# Designing a nanobody against a DUF7352 domain-containing protein

The target is a DUF7352 domain-containing protein from Candidatus Pacearchaeota archaeon.

Target sequence: MTTIWKFPVNISDTLTIMMPKGARILTVDTQREQPCLWAVIDEDAPLVLREFVVRGTGHDLADIDDLAYVGTFQTQQGHLIWHLFERRIITLHDVDSGGSDDGDVKVGLTA

Starting nanobody (VHH) sequence: QVQLQESGGGLVQAGGSLRLSCAASGRTEFLQDMGWFRQAPGKEREFVATINLLDGSTYYTDSVKGRFTISRDNAKNTVYLQMNSLKPDDTAVYYCAASVALLDDVSRPRDYKYWGQGTQVTVSS

Predicted starting complex, target first:
């Protein structure tokens, strides 16, 4: 049972959203001043927590390499511009002379 | 995990009133919509009412509008269904349901991840 669900996005330096495991995020946008995330989900999948960050245009992004961009949305009729990222778990594309598959990823920046 | 526990069902004469309660426990901070479904013997589970826990908006199936009122406590951990002017056709097991998604179509049971065990409501004529 594959479908699309919508989740509220609270504007915060970090936020956690409970989603069906394996959810594929489609986009973030603002619906009537409520920031929302839409994702393709499996209705039968167990729920897991996923971590996101919100940053305004011009804010520091010192940890950008650990973030995957999701989208940009506007609030206050376009006066405030926000960017949503998901916190990345460092994985197999770290081709290393040092350990691309040490089991768990080398996670320096996520919980 | 979230657990939902209904209470307040029972036997009542037509025209009477009942108030159902649904207490949520566990990771309730991620719930977005809570509501009530009902199932009469031999019938499919049908939508009754829902409340959006973010903004308090309510929606009702047509057959209960004006008779049933859904509400919540201030902590949003308990929702209530006040059922007035009850009819024999309201006889069913009433289930509390909750979703972690913010729903536009609130009437689909499969969009609710958590369910209570149900409470029987019987309306005698």

The site lies mostly on the target's strands. It includes hydrophobic W5, P8, M18, L47 and L49, polar T16 and Q34, and positively charged K6, while a loop supplies acidic E43 and D44. Residues are numbered sequentially along each chain, not by an antibody scheme.

Every structure and binding outcome here is computed rather than measured. Each round makes substitutions in the current lead, the best design so far, and is judged against it.

## 1. R108S

Binder R108, in CDR3, only grazes target T3 and E43. Is R108S likely to harm binding?

Yes, it is predicted to be very harmful, and it is dropped. The variant cannot be placed reliably on the target. Such light contacts do not explain so large a loss, though attraction between arginine and target E43 may matter.

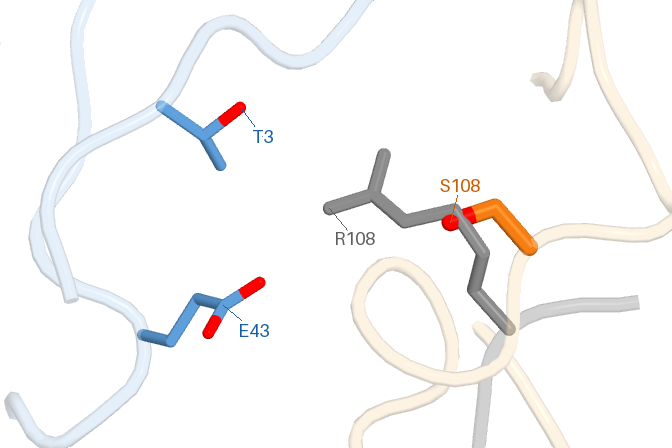
R108S near target T3 and E43, with the old side chain gray, the new one orange and target residues blue. Throughout, dashed lines are the polar contacts of just the one model drawn; the description keeps to bonds found in a majority of the models.

## 2. Y114R

Binder Y114, in CDR3, rests against target L47. How would you describe the impact of Y114R?

Negligible, the prediction suggests, so the current lead stays. Arginine only brushes target L47. Binder K113 gains contact with target W5, while binder R110 loses its packing against target E43, and these shifts may offset one another.

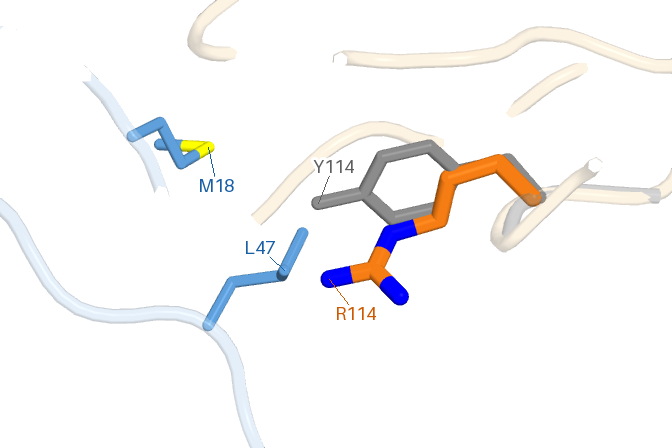
Y114R with target M18 and L47.

## 3. F30Y

Binder F30, in CDR1, lies against target T16, M18 and L49. Does binding go down after F30Y?

No, predicted binding goes up, and this becomes the current lead. Tyrosine keeps the ring's contacts and adds a hydrogen bond to target T16. Its hydroxyl probably suits the polar edge of this hydrophobic patch.

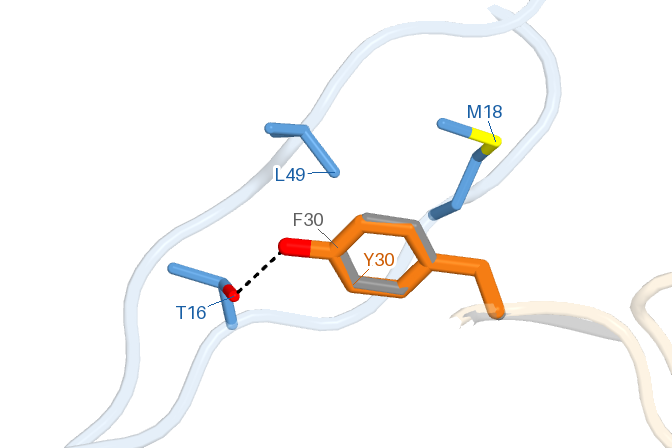
F30Y with target T16, M18 and L49.

## 4. V100M

Binder V100, in CDR3, nestles against target M18 and L47. Is the V100M variant a poorer binder than the current lead?

Yes, it is predicted to be far poorer, so valine stays. No dependable binding arrangement emerges. Methionine is also hydrophobic, but longer and unbranched, which suggests that shape matters here.

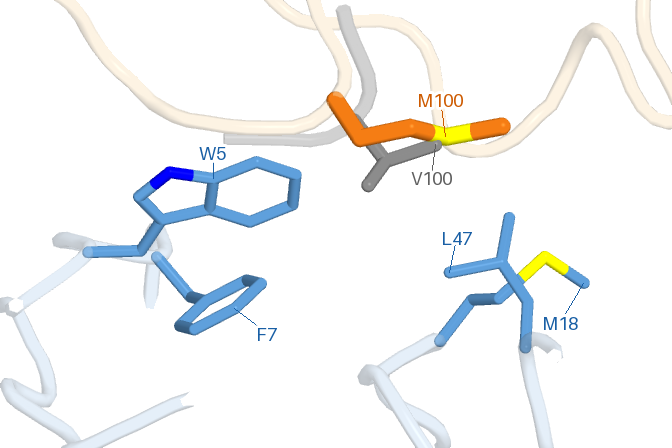
V100M with target W5, F7, M18 and L47.

## 5. V100D

Is V100D, replacing the same binder valine beside target M18 and L47, likely to be harmful?

Yes, the predicted harm is large, and the substitution is discarded. The modelled complex is uncertain. Aspartate would bring a charge onto a nonpolar surface, probably paying to shed water while giving up valine's fit.

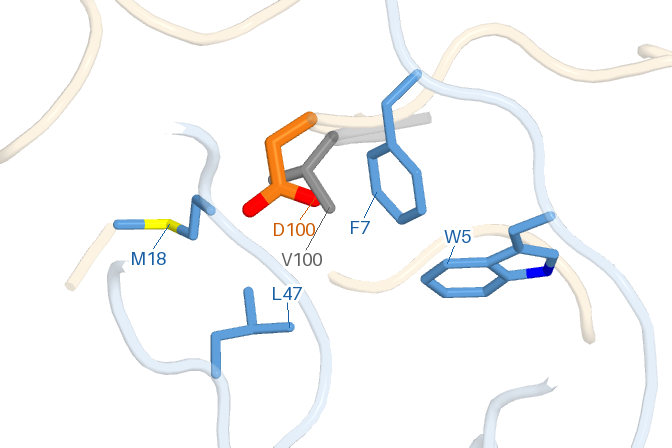
V100D laid onto the earlier design's pose, with target W5, F7, M18 and L47.

## 6. D104Y

Binder D104, in CDR3, forms a salt bridge with target K6. What impact does D104Y have?

A strongly negative one is predicted, so aspartate remains. The variant has no trustworthy position on the target. Neutral, bulky tyrosine cannot form the salt bridge, which is the likely cause.

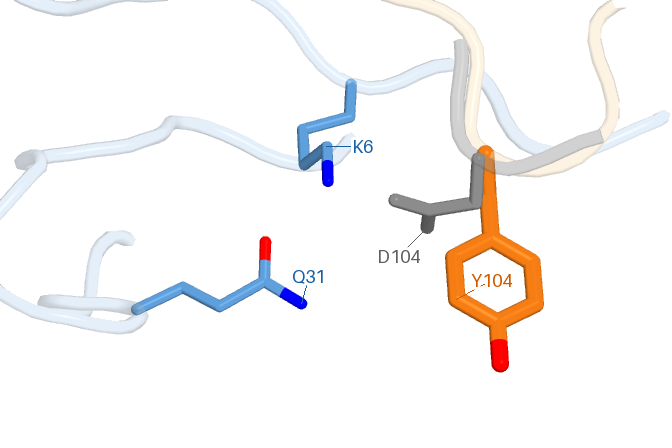
D104Y laid onto the earlier design's pose, with target K6 and Q31.

## 7. K113P

Binder K113, in CDR3, hydrogen-bonds to the backbone of target E43 and A45 and leans on target L47. Does binding fall after K113P?

No, it is predicted to rise, and the substitution is carried forward. Proline loses the hydrogen bonds but keeps the L47 contact. Contacts alone do not explain the gain; proline's ring may stiffen the loop in a useful shape.

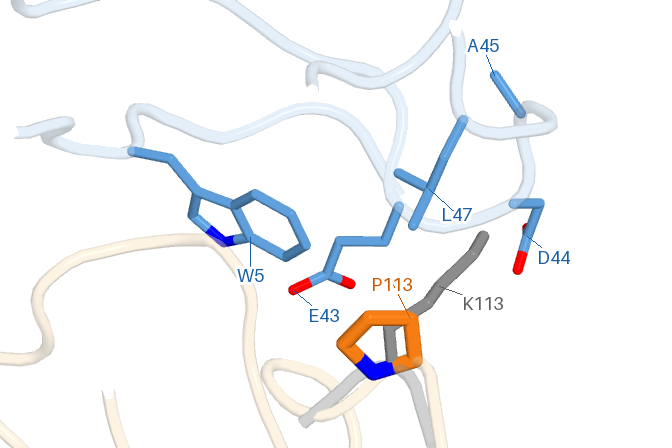
K113P with target W5, E43, D44, A45 and L47.

## 8. M34V, T58L and D111G

Binder M34 (CDR1) and T58 (CDR2) make no lasting target contact. Binder D111 (CDR3) hydrogen-bonds to target W5 but sits near the like charge of target E43. Do M34V, T58L and D111G together make a poorer binder?

No, a better one is predicted, and all three join the current lead. V34 and L58 still do not engage the target, and G111 only skims target W5. Relief of charge repulsion may outweigh the lost hydrogen bond, but no single substitution can be credited.

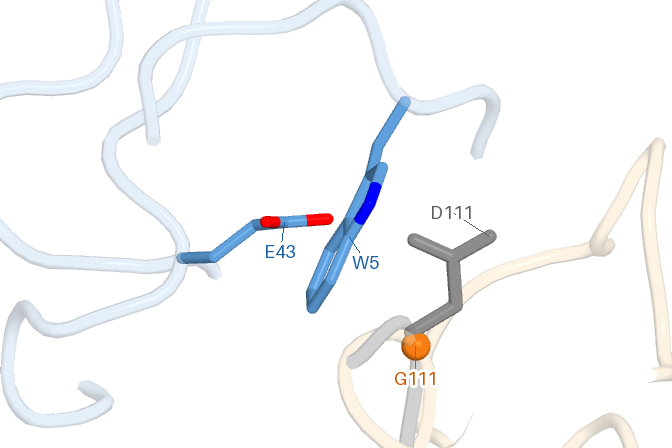
D111G with target W5 and E43.

## 9. L54D

In the current lead, binder L54, in CDR2, sits against target Q34. Is L54D likely to hurt binding?

Yes, a loss is predicted, and leucine stays. Aspartate hardly reaches target Q34, although binder Q1 gains a hydrogen bond to the backbone of target L47. The shorter, charged side chain probably cannot replace leucine's packing.

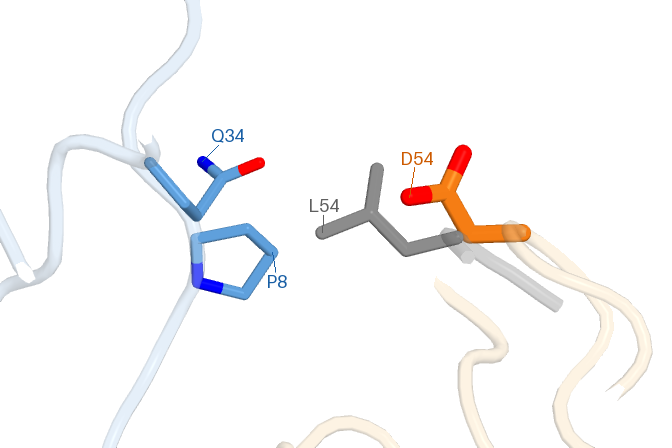
L54D with target P8 and Q34.

## 10. S57D

Binder S57, in CDR2, has no consistent contact with the target. How would you describe the effect of S57D?

Negligible in the prediction, so it is not adopted. Aspartate finds no steady partner either, which probably explains why its charge matters little.

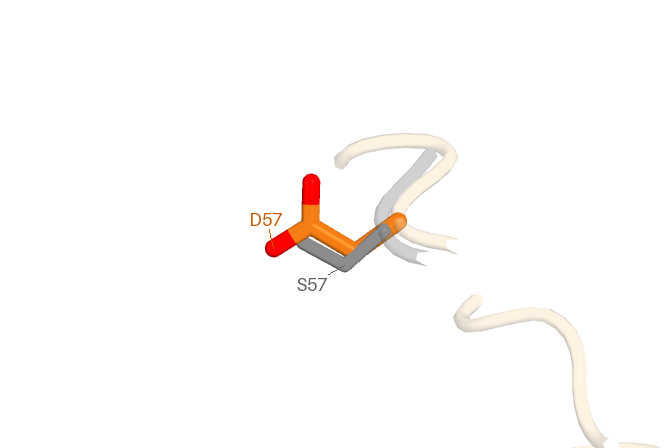
S57D, with no target residue close enough to be drawn.

## 11. L54V, L102R and R110H

Binder L54 meets target Q34. In CDR3, binder L102 lies against target K6 and P8, with a backbone-to-backbone hydrogen bond to K6, and binder R110 forms salt bridges with target E43 and D44. Does binding drop after L54V, L102R and R110H?

Yes, predicted binding drops sharply, and none is kept. R102 preserves leucine's contacts, but V54 only grazes target Q34, and H110 trades the salt bridges for faint contact with target W5 and E43. Losing those bridges to a shorter, mostly neutral histidine is a plausible cause, though the three effects cannot be separated.

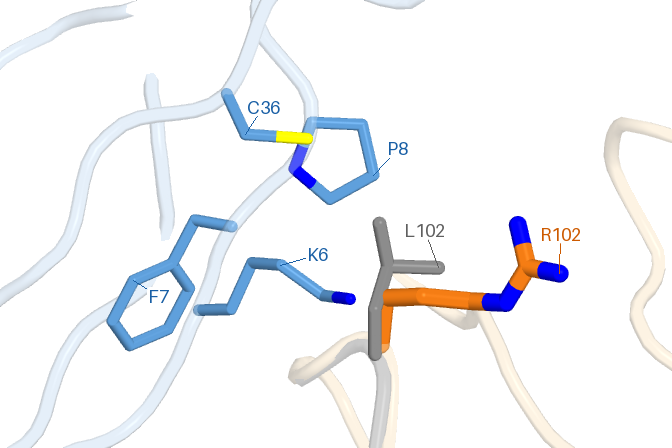
L102R with target K6, F7, P8 and C36.

## 12. D104K

Binder D104 pairs with the positive charge of target K6. Is the D104K variant a poorer binder than the current lead?

Yes, far poorer by prediction, and it is set aside. Its placement on the target is unreliable. Lysine probably turns attraction into repulsion and, like tyrosine earlier, points to a need for negative charge here.

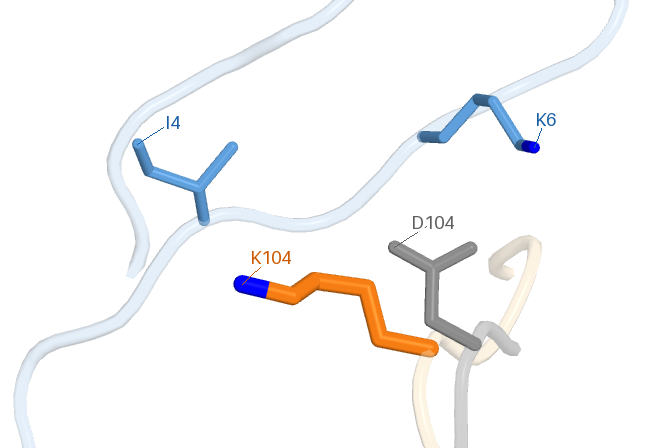
D104K laid onto the earlier design's pose, with target I4 and K6.

## 13. Y30H, L54I and P113L

Binder Y30 covers target T16, M18 and L49 and hydrogen-bonds to T16. Binder L54 touches target Q34, and binder P113 now rests on target W5 and L47. Are Y30H, L54I and P113L likely to be harmful together?

Yes, severe harm is predicted, and the current lead stands. No convincing complex emerges. A smaller, more polar ring, altered branching or a looser loop could each contribute, but this round isolates none of them.

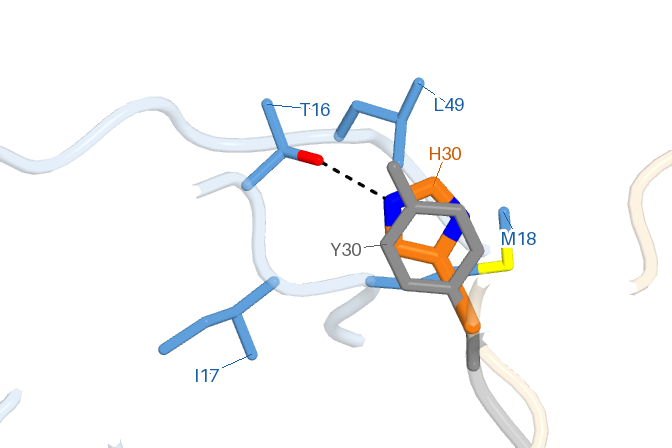
Y30H with target T16, I17, M18 and L49.

## 14. L102A

Binder L102 presses against target K6 and P8 and pairs with K6 through the backbone. What is the impact of L102A?

Negative, according to the prediction, so leucine is retained. Alanine keeps the backbone bond and the P8 contact but loses the packing against target K6. Binder L54 gains contact with target P8, apparently too little to compensate for the smaller side chain.

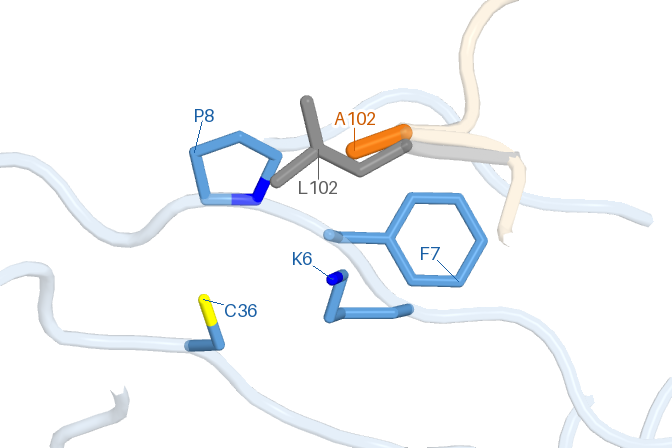
L102A with target K6, F7, P8 and C36.

## 15. V100A

Binder V100 contacts target M18 and L47. Does binding go down after V100A?

Yes, predicted binding falls steeply, and valine stays. The variant cannot be positioned with confidence. Alanine probably leaves a gap, and together with methionine and aspartate it suggests a need for a closely fitting hydrophobic side chain.

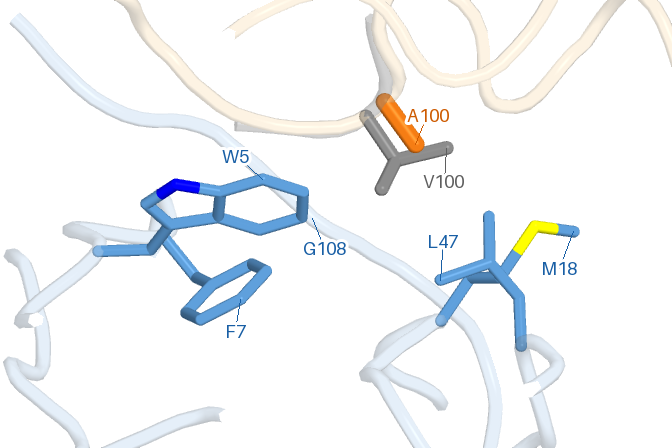
V100A with target W5, F7, M18 and L47.

## 16. L102F

Binder L102 sits against target K6 and P8, its backbone bonded to that of K6. Is the L102F variant a poorer binder?

Yes, it is predicted to be poorer and is not kept. Phenylalanine retains those contacts and reaches target C36, while binder L54 gains contact with target P8. The added contacts do not explain the loss; leucine's size and shape may simply fit better.

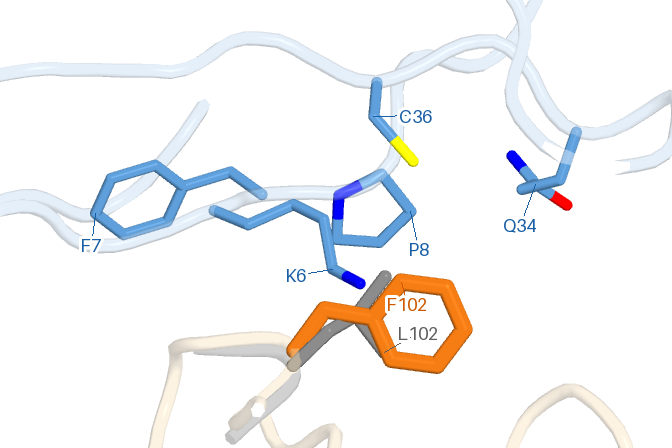
L102F with target K6, F7, P8, Q34 and C36.

## The final design

The best design comes from round 8 and carries F30Y, M34V, T58L, D111G and K113P. It is predicted to bind far better than the starting nanobody, with a confidently modelled interface.

Final sequence: QVQLQESGGGLVQAGGSLRLSCAASGRTEYLQDVGWFRQAPGKEREFVATINLLDGSLYYTDSVKGRFTISRDNAKNTVYLQMNSLKPDDTAVYYCAASVALLDDVSRPRGYPYWGQGTQVTVSS

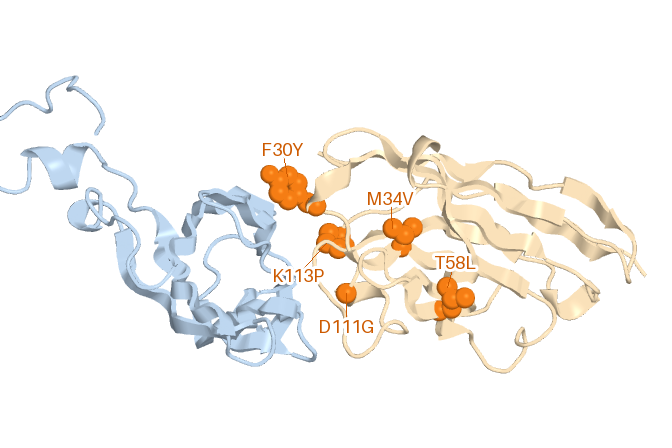
The whole final complex, with the target pale blue, the binder pale orange and side chains that differ from the start as orange spheres.

## What does this target want from a binder?

The predictions favor a close hydrophobic fit, built mainly by CDR3. They prefer binder V100 against target M18 and L47, and binder L102 against target K6 and P8, backed by a main-chain hydrogen bond. Binder A101, P113 and Y114 cover the target's W5 and L47 surface, with proline preferred to lysine at 113. Outside CDR3, binder Y30 offers both a ring and a hydrogen bond to target T16, and binder L54 supplies nonpolar bulk at target Q34.

Around this core, the predictions favor complementary charges. In the final model, binder D104 pairs with target K6, binder R108 with target E43, and binder R110 with target E43 and D44. Removing the acid at binder position 111 may help, though it is never tested alone.

Binder positions 57 and 114 tolerate the substitutions tried. The predictions advise against resizing or charging V100, shrinking or enlarging L102, placing an acid at 54, or giving up the salt bridges.